# An antibody Fv against a DUF1831 domain-containing protein

A histidine on a helical stretch of the target, a DUF1831 domain-containing protein, meets both chains of this antibody Fv. The rest of the site mixes hydrophobic side chains with scattered charges.

Target sequence: MTKIVVQGMNGEMSVDDDKIKIKHTAPLFPGKREVTLDIHSLQAVVYKKAHILITGFLKLVPKGDNPMLYQTASLHQMGKDELAIVLRAFENTNPKDAEHFYNYVVGRLNQIKAAENNQL

Starting design: VH: QVQLQQSGPRLVRPSQTLSLTCAISGDSINAPNRAWSWIRQSPSRGLEWLGRTILFKGWENDYAVSVKSRITVNPDTSRNQFTLQLNSVTPEDTALYYCARSLQIDFFDIFDYWGQGTLVTVSS VL: QSALTQPASVSGSPGQSITISCTGTSSNIGGFGFVSWYQQHPDKAPKVLLYDVSVRPSGVSSRFSGSKSGNTASLTISGLQAEDQADYHCSSLNESWLDVFGGGTKLTVL

Backbone model:
């Protein structure tokens, strides 16, 4: 049982087993304040590591979306994205938590994809 | 080198539509990590960002609340330019109008290239 | 009026240091805290001096520095020179991710 919590600049993202929660802080995000989803609904996670003076993000990419758009996309759009949180190292975000979240979810996605390809 | 060249009328009557064009050279309107903005300047208000157009999954627009009901910013990819239309103008819309490229590094709109400016007077 | 408050004018003598303030709210400078500064000489378009509070683009003198505390950002110009006489504008993002500017500060070099 693993629960990993990532505090971002505009919200919090957490995973417990296969359940992910995103909570955005008001008034900084006028859309949905809380979203819950299952890792099986995702195809990818995009992670840009935050550094001192460099903003990063975590973006959950559902099935049917295109993860390559977020590799070169404007970071401006990530601040408005309901399935993303913005990361600022040493102010809001522990970089180890973000990396742990990313590695855990990607690991689970790889296991899910392998199981789907090997269906019994 | 990136250059933004503005064109459009300098006198507009009240209630009419203000239309300006910004032609881009040395860059592509389709380039990633850029936004294309209109900003105006007046002695009483200083600099005022009006709106932008951004290519992300399609063309999307953001507008300042103060002008949102009257403004349209349109890309023209075939001519590598973008336009401002501001409807129902009043004398309060008299200002020096700039187009600008914003370079979107992280979450910043860094306005690194500006047009030459067009002073638009709204009067009878 | 302007979303961000700047003094209308400041002055200094050559060689001195001056500071220009930019005060917002918890919905912009005090929230996300993204702050940029622009220098504008007469009859010219603004030119970026700093972004992300204190980062200088290539070609900007190290005499320009920036800081932020709470809802207030500051631009400091050290070793003041005659060519520093200009208007200075701060900008930030508001809670809707829209750009907002200060009212501008006229710097006079005496």
């Amino acid at each position: 049982m693993t629960k990993i919590v990532v505090q971002g600049m505009n919200g919090e993202m957490s995973v417990d087993d296969d359940k992910i929660k995103i909570k955005h802080t008001a008034p900084l995000f006028p859309g949905k304040r809380e979203v819950t989803l299952d890792i099986h609904s995702l195809q990818a996670v995009v992670y840009k590591k935050a550094h001192i003076l460099i903003t990063g993000f975590l973006k959950l990419v559902p099935k049917g979306d295109n993860p390559m758009l977020y590799q070169t996309a404007s970071l401006h759009q990530m601040g408005k994205d309901e399935l993303a949180i913005v990361l600022r190292a040493f102010e809001n975000t522990n970089p180890k938590d973000a990396e742990h979240f990313y590695n855990y979810v990607v690991g689970r996605l790889n296991q899910i994809k392998a199981a789907e390809n090997n269906q019994l | 080198q990136v250059q933004l060249q503005q064109s459009g009328p300098r006198l507009v009557r009240p209630s009419q539509t203000l239309s300006l064009t910004c032609a881009i050279s040395g860059d592509s309107i389709n380039a990633p990590n850029r936004a294309w903005s209109w900003i105006r300047q007046s002695p009483s208000r200083g600099l005022e960002w009006l709106g932008r157009t951004i290519l992300f999954k399609g063309w999307e627009n953001d507008y300042a609340v103060s002008v949102k009901s009257r403004i349209t910013v349109n890309p023209d990819t075939s001519r590598n330019q973008f336009t401002l239309q501001l409807n129902s103008v009043t004398p309060e819309d008299t200002a020096l109008y700039y187009c600008a490229r914003s370079l979107q590094i992280d979450f910043f709109d860094i306005f690194d290239y500006w047009g030459q400016g067009t002073l638009v007077t709204v009067s009878s | 009026q302007s979303a961000l408050t700047q003094p209308a004018s400041v002055s200094g003598s050559p060689g001195q240091s001056i500071t220009i303030s930019c005060t917002g709210t918890s919905s912009n400078i005090g929230g996300f805290g993204f702050v940029s500064w622009y220098q504008q000489h007469p009859d010219k378009a603004p030119k970026v001096l700093l972004y992300d509070v204190s980062v200088r683009p290539s070609g900007v003198s190290s005499r320009f520095s920036g800081s932020k505390s709470g809802n207030t950002a500051s631009l400091t110009i050290s070793g003041l020179q005659a060519e520093d006489q200009a208007d200075y504008h701060c900008s930030s993002l508001n809670e809707s991710w829209l750009d907002v500017f200060g009212g501008g500060t006229k710097l006079t070099v005496l």

Every structure and binding outcome here is predicted, and none is measured. Numbering is sequential along each chain and follows no antibody scheme. Binder residues carry VH or VL, and residues with neither belong to the target. Each round edits the parent, the best design so far.

## CDR-H3, CDR-H2 and CDR-L1

Round 1. Claim: the variant with VH D106→E and VL F34→A binds about as well as the parent. True or false?

Result: False; it is predicted to bind worse, and the parent stays. VH D106 forms a salt bridge with target K48 and a hydrogen bond to the T55 backbone, while VL F34 lies against M9 and R88. Glutamate keeps the charge but extends its reach, and alanine removes a ring. Either could hurt, but the variant cannot be placed reliably on the target.

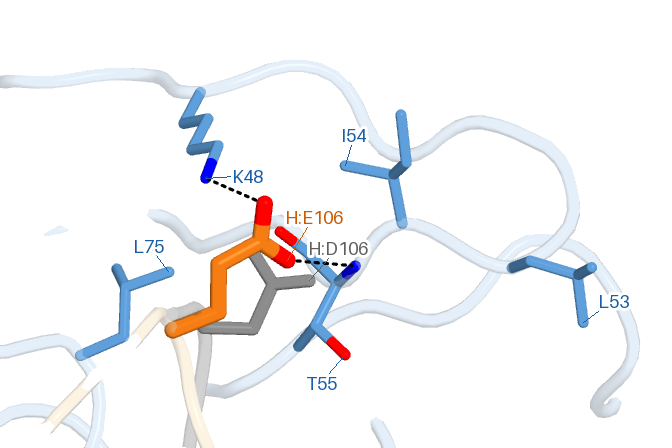
VH D106→E near target K48, I54, T55 and L75, with the old side chain gray, the new one orange and target residues blue. In every panel, a dashed line is a polar contact in that particular model; the text counts only contacts that most of the models share.

Round 2. Do VH D106→F and VL F32→W weaken the interaction?

Result: Yes, the predicted interaction weakens, and both are dropped. Phenylalanine cannot replace the salt bridge to K48, and tryptophan adds bulk where VL F32 meets M9. The lost charge is a plausible cause, though the new contacts are too uncertain to confirm it.

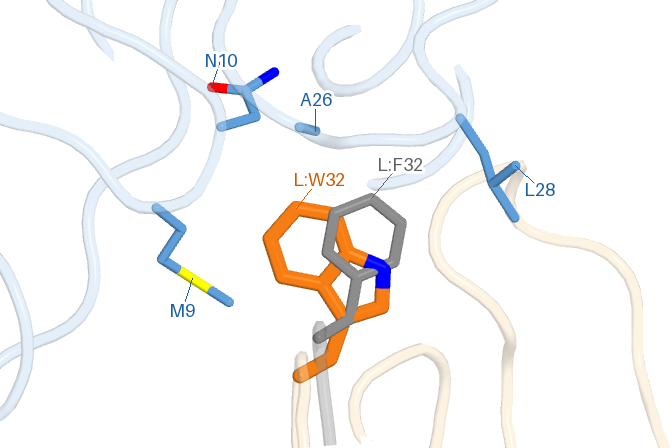
VL F32→W beside target M9, N10, A26 and L28.

Round 3. How do VH F56→N and VL F32→W affect the bound state?

Result: The modelled bound state is destabilised, so the parent stays. VH F56 rests on Y70, A73 and Q77, a surface that a small, polar asparagine would probably cover poorly. No dependable arrangement emerges, and this round cannot separate that loss from the larger ring beside M9.

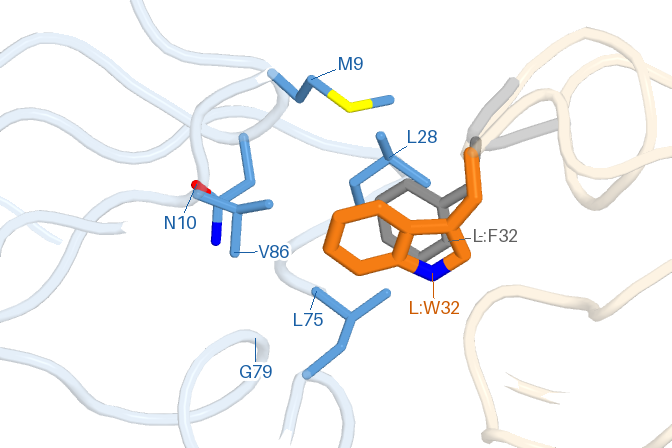
VL F32→W with target M9, N10, L28, L75, G79 and V86.

## Around H76 and the P27 loop

Round 4. Should I prioritise VH N33→V when choosing which binders to make?

Result: There is no particular reason to; predicted binding is unchanged, and the edit is not kept. Asparagine only grazes T72 and A73, and valine only grazes T72. Elsewhere, VL V55 gains contact with L53, while VH R52 loses its hydrogen bond to H76 and VH F107 leaves L75.

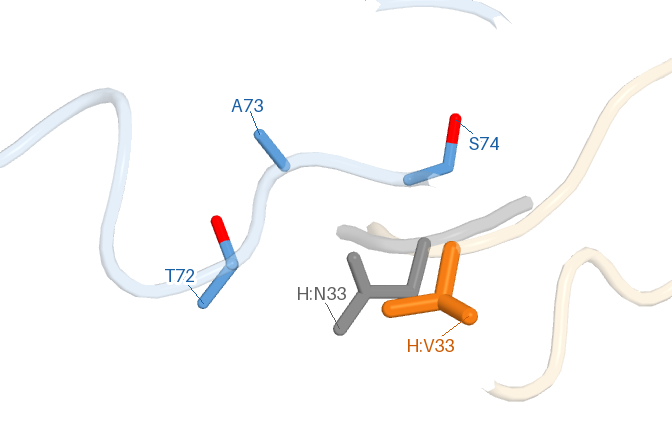
VH N33→V near target T72, A73 and S74.

Round 5. Is complex formation favoured or disfavoured by VH I54→D with VL E95→V?

Result: Favoured, in the prediction, and both edits enter the parent. VH I54 hardly reaches H76 and Q77, whereas aspartate hydrogen-bonds to both, offering acceptors that isoleucine lacks. VL 95 touches P27 before and after. VH F56 adds M78 and VL W97 adds M9, although VH R52 loses its H76 bond and VH F107 slips off T55 and L75. The new hydrogen bonds are the likelier explanation, but this round isolates neither edit.

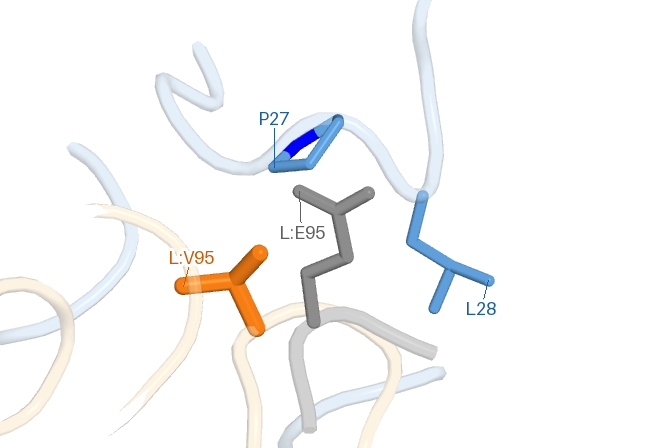
VL E95→V beside target P27 and L28.

## CDR-H2 and the light-chain contacts

Round 6. Claim: the variant with VH F56→N and VL V55→L binds about as well as the parent. True or false?

Result: False; it is predicted to bind far worse and is discarded. The parent's VH F56 spans Y70, A73, Q77 and M78, and VL V55 touches L53. The variant's position is unresolved. Leucine is the milder change, and asparagine at VH 56 also features in round 3, so suspicion falls on the missing ring.

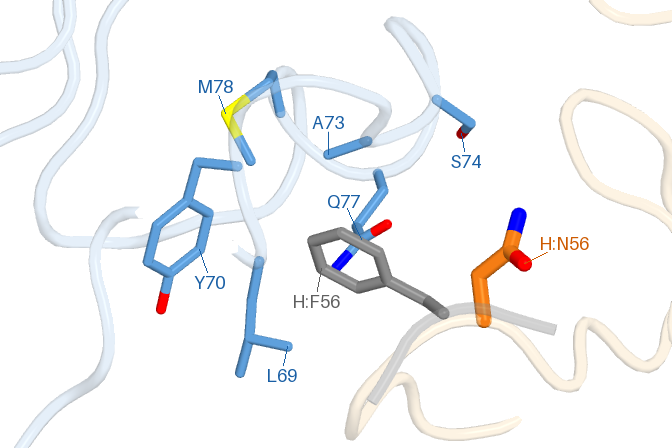
VH F56→N facing target L69, Y70, A73, Q77 and M78.

Round 7. Does VL D52→S weaken the interaction?

Result: Yes, computed binding weakens, and the aspartate stays. It forms a salt bridge with R88, which the shorter, neutral serine scarcely reaches. VL F34 and VL W97 also lose L75. VH D106 gains a hydrogen bond to T55 and VH F107 regains T55 and L75, apparently without making up the difference. This lone edit suggests that R88 benefits from an acidic partner.

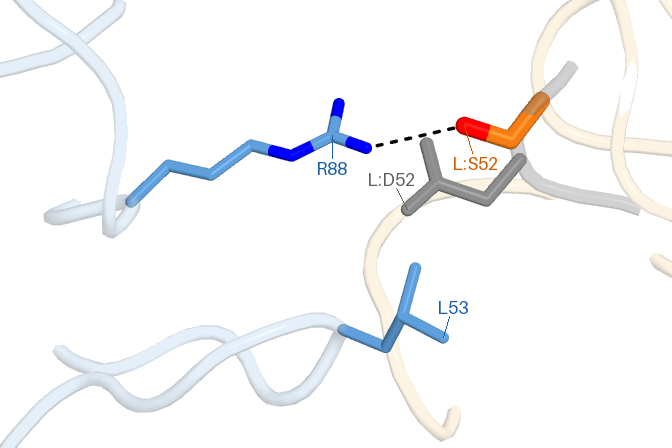
VL D52→S near target L53 and R88.

Round 8. How would you characterise the impact of VH K57→A and VL W97→N on the bound state?

Result: It is strongly destabilised in the prediction, and neither edit is kept. VH K57 pairs with D65, hydrogen-bonds to Y70 and lies along L69 and Y70. VL W97 covers M9, L75, H76, G79 and K80 and bonds to the G79 backbone. Both replacements are much smaller and probably give up polar and nonpolar contacts alike. The variant has no trustworthy placement, and the loss cannot be divided between the edits.

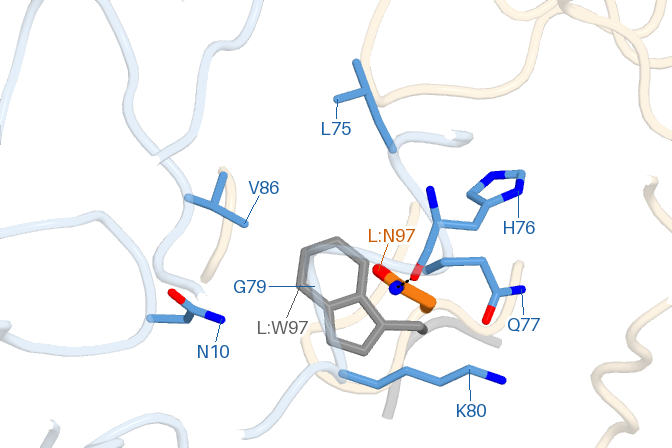
VL W97→N among target N10, L75, H76, G79 and K80.

Round 9. Should I prioritise VL V55→K?

Result: Yes; predicted binding rises, and this variant becomes the parent. Lysine keeps valine's packing against L53 and adds a hydrogen bond to that residue's backbone. A long carbon chain ending in a donor appears to suit this loop. Meanwhile, VH Q104 trades its S74 and H76 contacts for a bond to the A73 backbone, and VH F107 regains T55. The gain comes despite VH K57 sitting close to the like-charged K59.

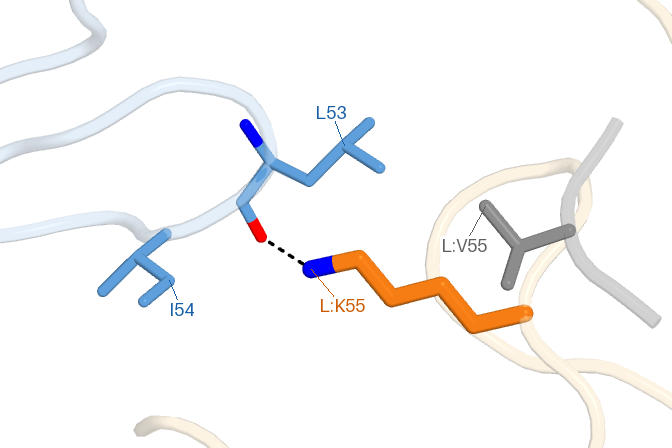
VL V55→K beside target L53 and I54.

## CDR-L3 beside A26, P27 and L28

Round 10. Is complex formation favoured or disfavoured by VL V95→E?

Result: Neither, as modelled, so valine stays. It has no steady target contact in this parent, and glutamate merely brushes A26, P27 and L28. Shifts elsewhere, including VH K57 moving away from K59 and losing its Y70 packing, have no clear net effect. This indifference to undoing the VL edit points to VH D54 as the source of the gain in round 5.

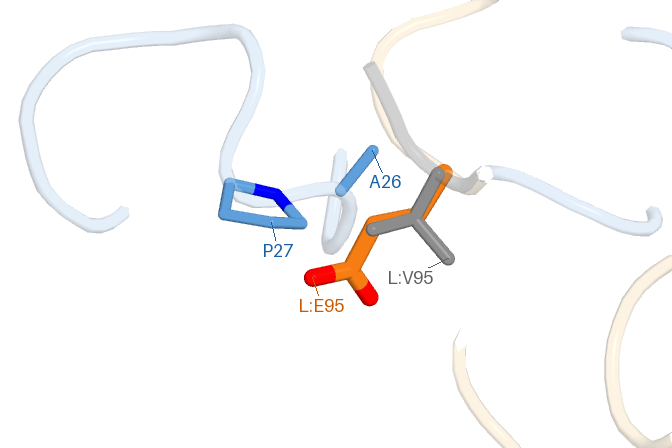
VL V95→E near target A26 and P27.

Round 11. Claim: the VL S96→N variant and the parent bind about equally. True or false?

Result: True, by prediction, and the parent stays. Serine skims L28, and asparagine skims P27. Neither polar side chain engages the loop firmly, which probably explains why the exchange matters so little.

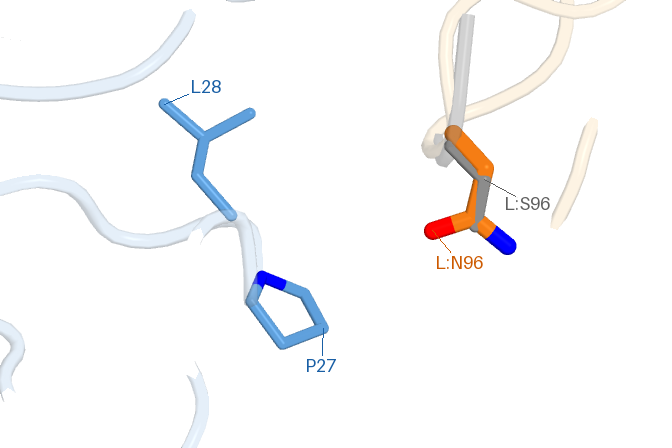
VL S96→N near target P27 and L28.

## Contacts with T72, L75 and P27

Round 12. Do VH N33→K and VH F108→L weaken the interaction?

Result: No, the predicted interaction tightens, and both are carried forward. Lysine settles against T72, which asparagine barely reaches. Leucine keeps phenylalanine's L75 contact but gives up T55. The salt bridge from VH D106 to K48 re-forms and VH K57 moves clear of K59, while VH D109 loses a hydrogen bond to H76. Longer reach at VH 33 or reduced bulk in CDR-H3 could be responsible; the pair shares the credit.

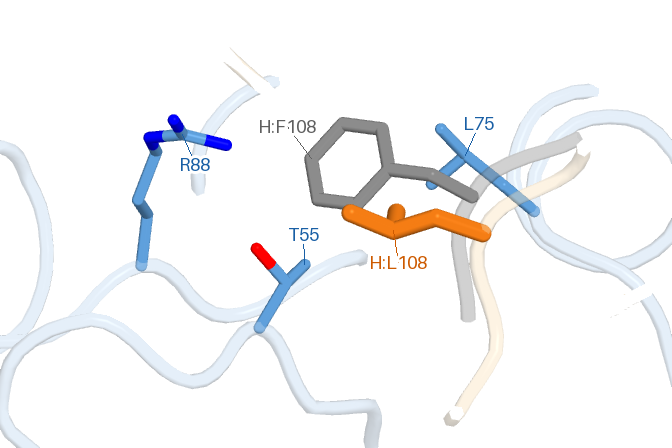
VH F108→L with target T55, L75 and R88.

Round 13. How does VL V95→E affect the bound state of this new parent?

Result: Its computed stability is unaltered, and valine is retained. Valine now rests on P27, whereas glutamate only grazes A26. VL F32 loses N10, but VH D109 regains its H76 bond, VL F34 reaches T55 and VL W97 reaches V86. The P27 contact seems dispensable.

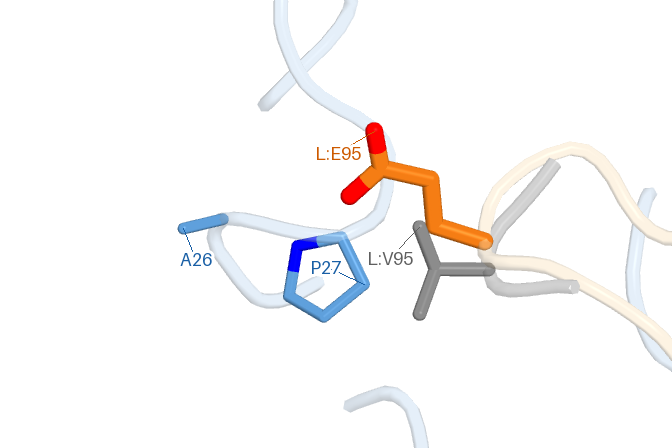
VL V95→E beside target A26 and P27.

## The heavy-chain loops along the helical face

Round 14. Should I prioritise VH K57→R with VH D106→N?

Result: No; predicted binding falls sharply, and the parent stays. Arginine preserves the D65 salt bridge, L69 packing and Y70 hydrogen bond, but loses Y70 packing and approaches K59. Asparagine loses the K48 salt bridge and just brushes L53 and I54. VH K33 now lies near the like-charged K48, and hydrogen bonds from VH R52 to H76 and VH Q104 to the T72 and A73 backbone disappear. Removing an acid from such positive surroundings is a likely cause, though arginine may contribute.

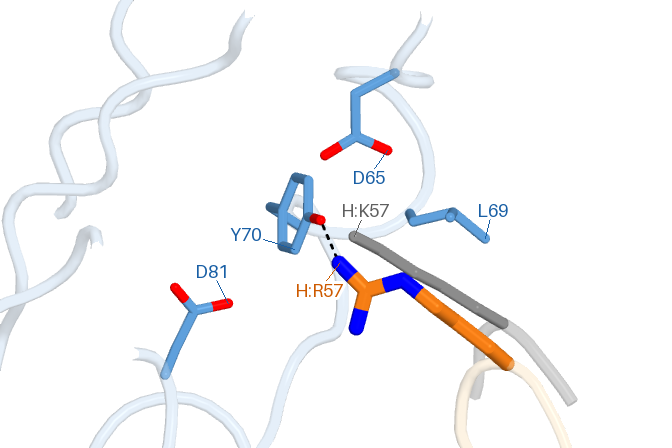
VH K57→R near target D65, L69, Y70 and D81.

Round 15. Is complex formation favoured or disfavoured by VH F56→W with VL F32→W?

Result: Neither; predicted formation is unaffected, and both phenylalanines remain. Each tryptophan keeps its predecessor's partners: L69, Y70, A73, Q77 and M78 for VH 56, and M9 and N10 for VL 32. Both positions appear to accept a larger ring. This suggests that the losses in rounds 2 and 3 come mainly from their VH edits, although the parent has since changed.

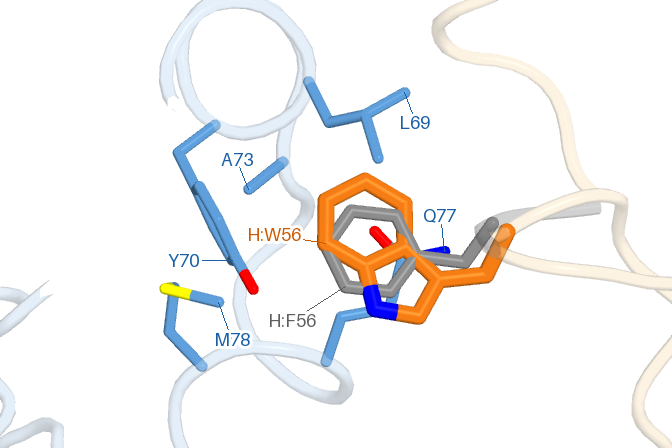
VH F56→W against target L69, Y70, A73, Q77 and M78.

Round 16. Claim: the VH A35→I variant and the parent bind about equally. True or false?

Result: True, as computed, so alanine stays. It makes no lasting target contact, while the larger isoleucine reaches H76. However, VH R52 comes close to the positive K80, and VH F107 loses its backbone hydrogen bond with L75. These costs may cancel the added packing.

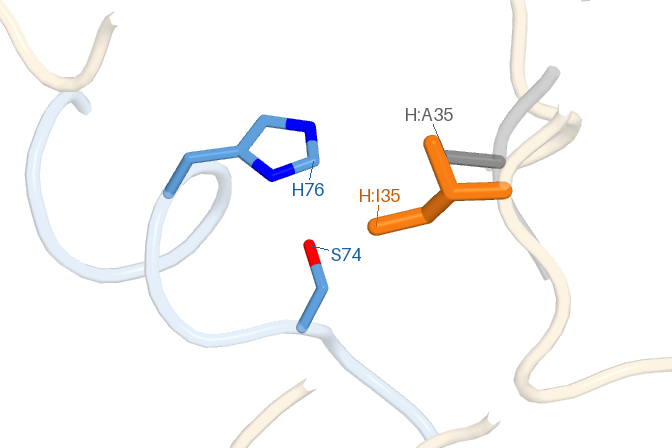
VH A35→I near target S74 and H76.

Round 17. Do VH D106→Y and VH F107→S weaken the interaction?

Result: Yes, predicted binding weakens greatly, and both are rejected. Tyrosine forfeits the K48 salt bridge and only skims L53 and T55. The parent's VH F107 nestles among K48, T55, F57, A73, S74, L75 and M78, with a backbone bond to L75; serine makes only glancing contact with L53, T55 and R88. VH K33 and VH Q104 lose contacts with T72, and VH R52 its H76 bond. New bonds from VH D54 to S74 and VL F32 to R88 evidently cannot offset losing the acid and ring together.

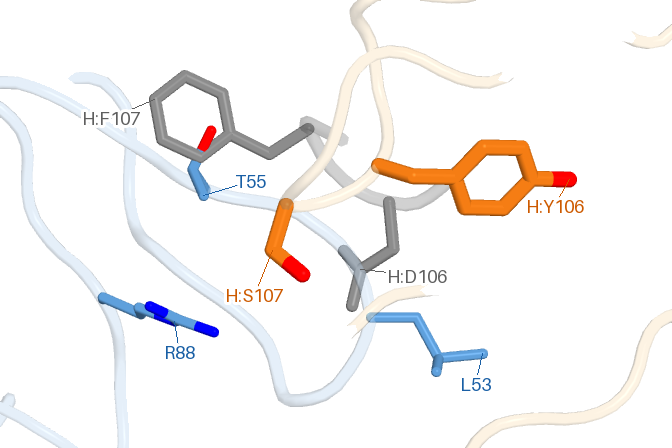
VH F107→S and VH D106→Y near target L53, T55 and R88, with the old binder laid onto the new pose.

## The whole interface

The best design is the round 12 variant, predicted to bind far better than the start, with a confidently modelled interface. It carries VH N33→K, VH I54→D, VH F108→L, VL V55→K and VL E95→V.

Final design: VH: QVQLQQSGPRLVRPSQTLSLTCAISGDSINAPKRAWSWIRQSPSRGLEWLGRTDLFKGWENDYAVSVKSRITVNPDTSRNQFTLQLNSVTPEDTALYYCARSLQIDFLDIFDYWGQGTLVTVSS VL: QSALTQPASVSGSPGQSITISCTGTSSNIGGFGFVSWYQQHPDKAPKVLLYDVSKRPSGVSSRFSGSKSGNTASLTISGLQAEDQADYHCSSLNVSWLDVFGGGTKLTVL

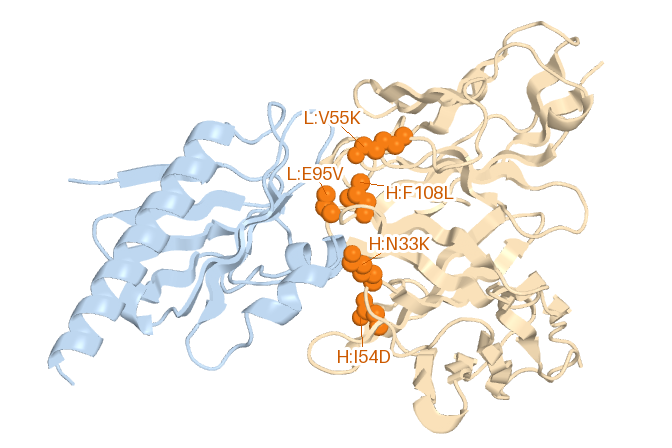
The final complex, with the target pale blue, the binder pale orange and side chains that differ from the start as orange spheres.

The predictions favour aromatic cover over the target's stretch from L69 to K80: phenylalanine at VH 107, tryptophan at VL 97, and either ring at VH 56. Rings at VL 32 and VL 34 extend that cover to M9. Around it, they favour complementary charges, with VL D52 facing R88, VH D106 facing K48 and VH K57 facing D65. Of these positions, only VL 52 is tested alone.

They also favour side chains that reach nearby polar groups: aspartate at VH 54 for H76 and Q77, and lysine at VL 55 for the L53 backbone. VH K33 and VH L108 help as a pair, while VH 35, VL 95 and VL 96 are indifferent to the single edits tried. The predictions argue against replacing the central rings with small side chains, removing the acid opposite R88, or altering VH D106, where every variant tried fares worse, though always alongside another edit.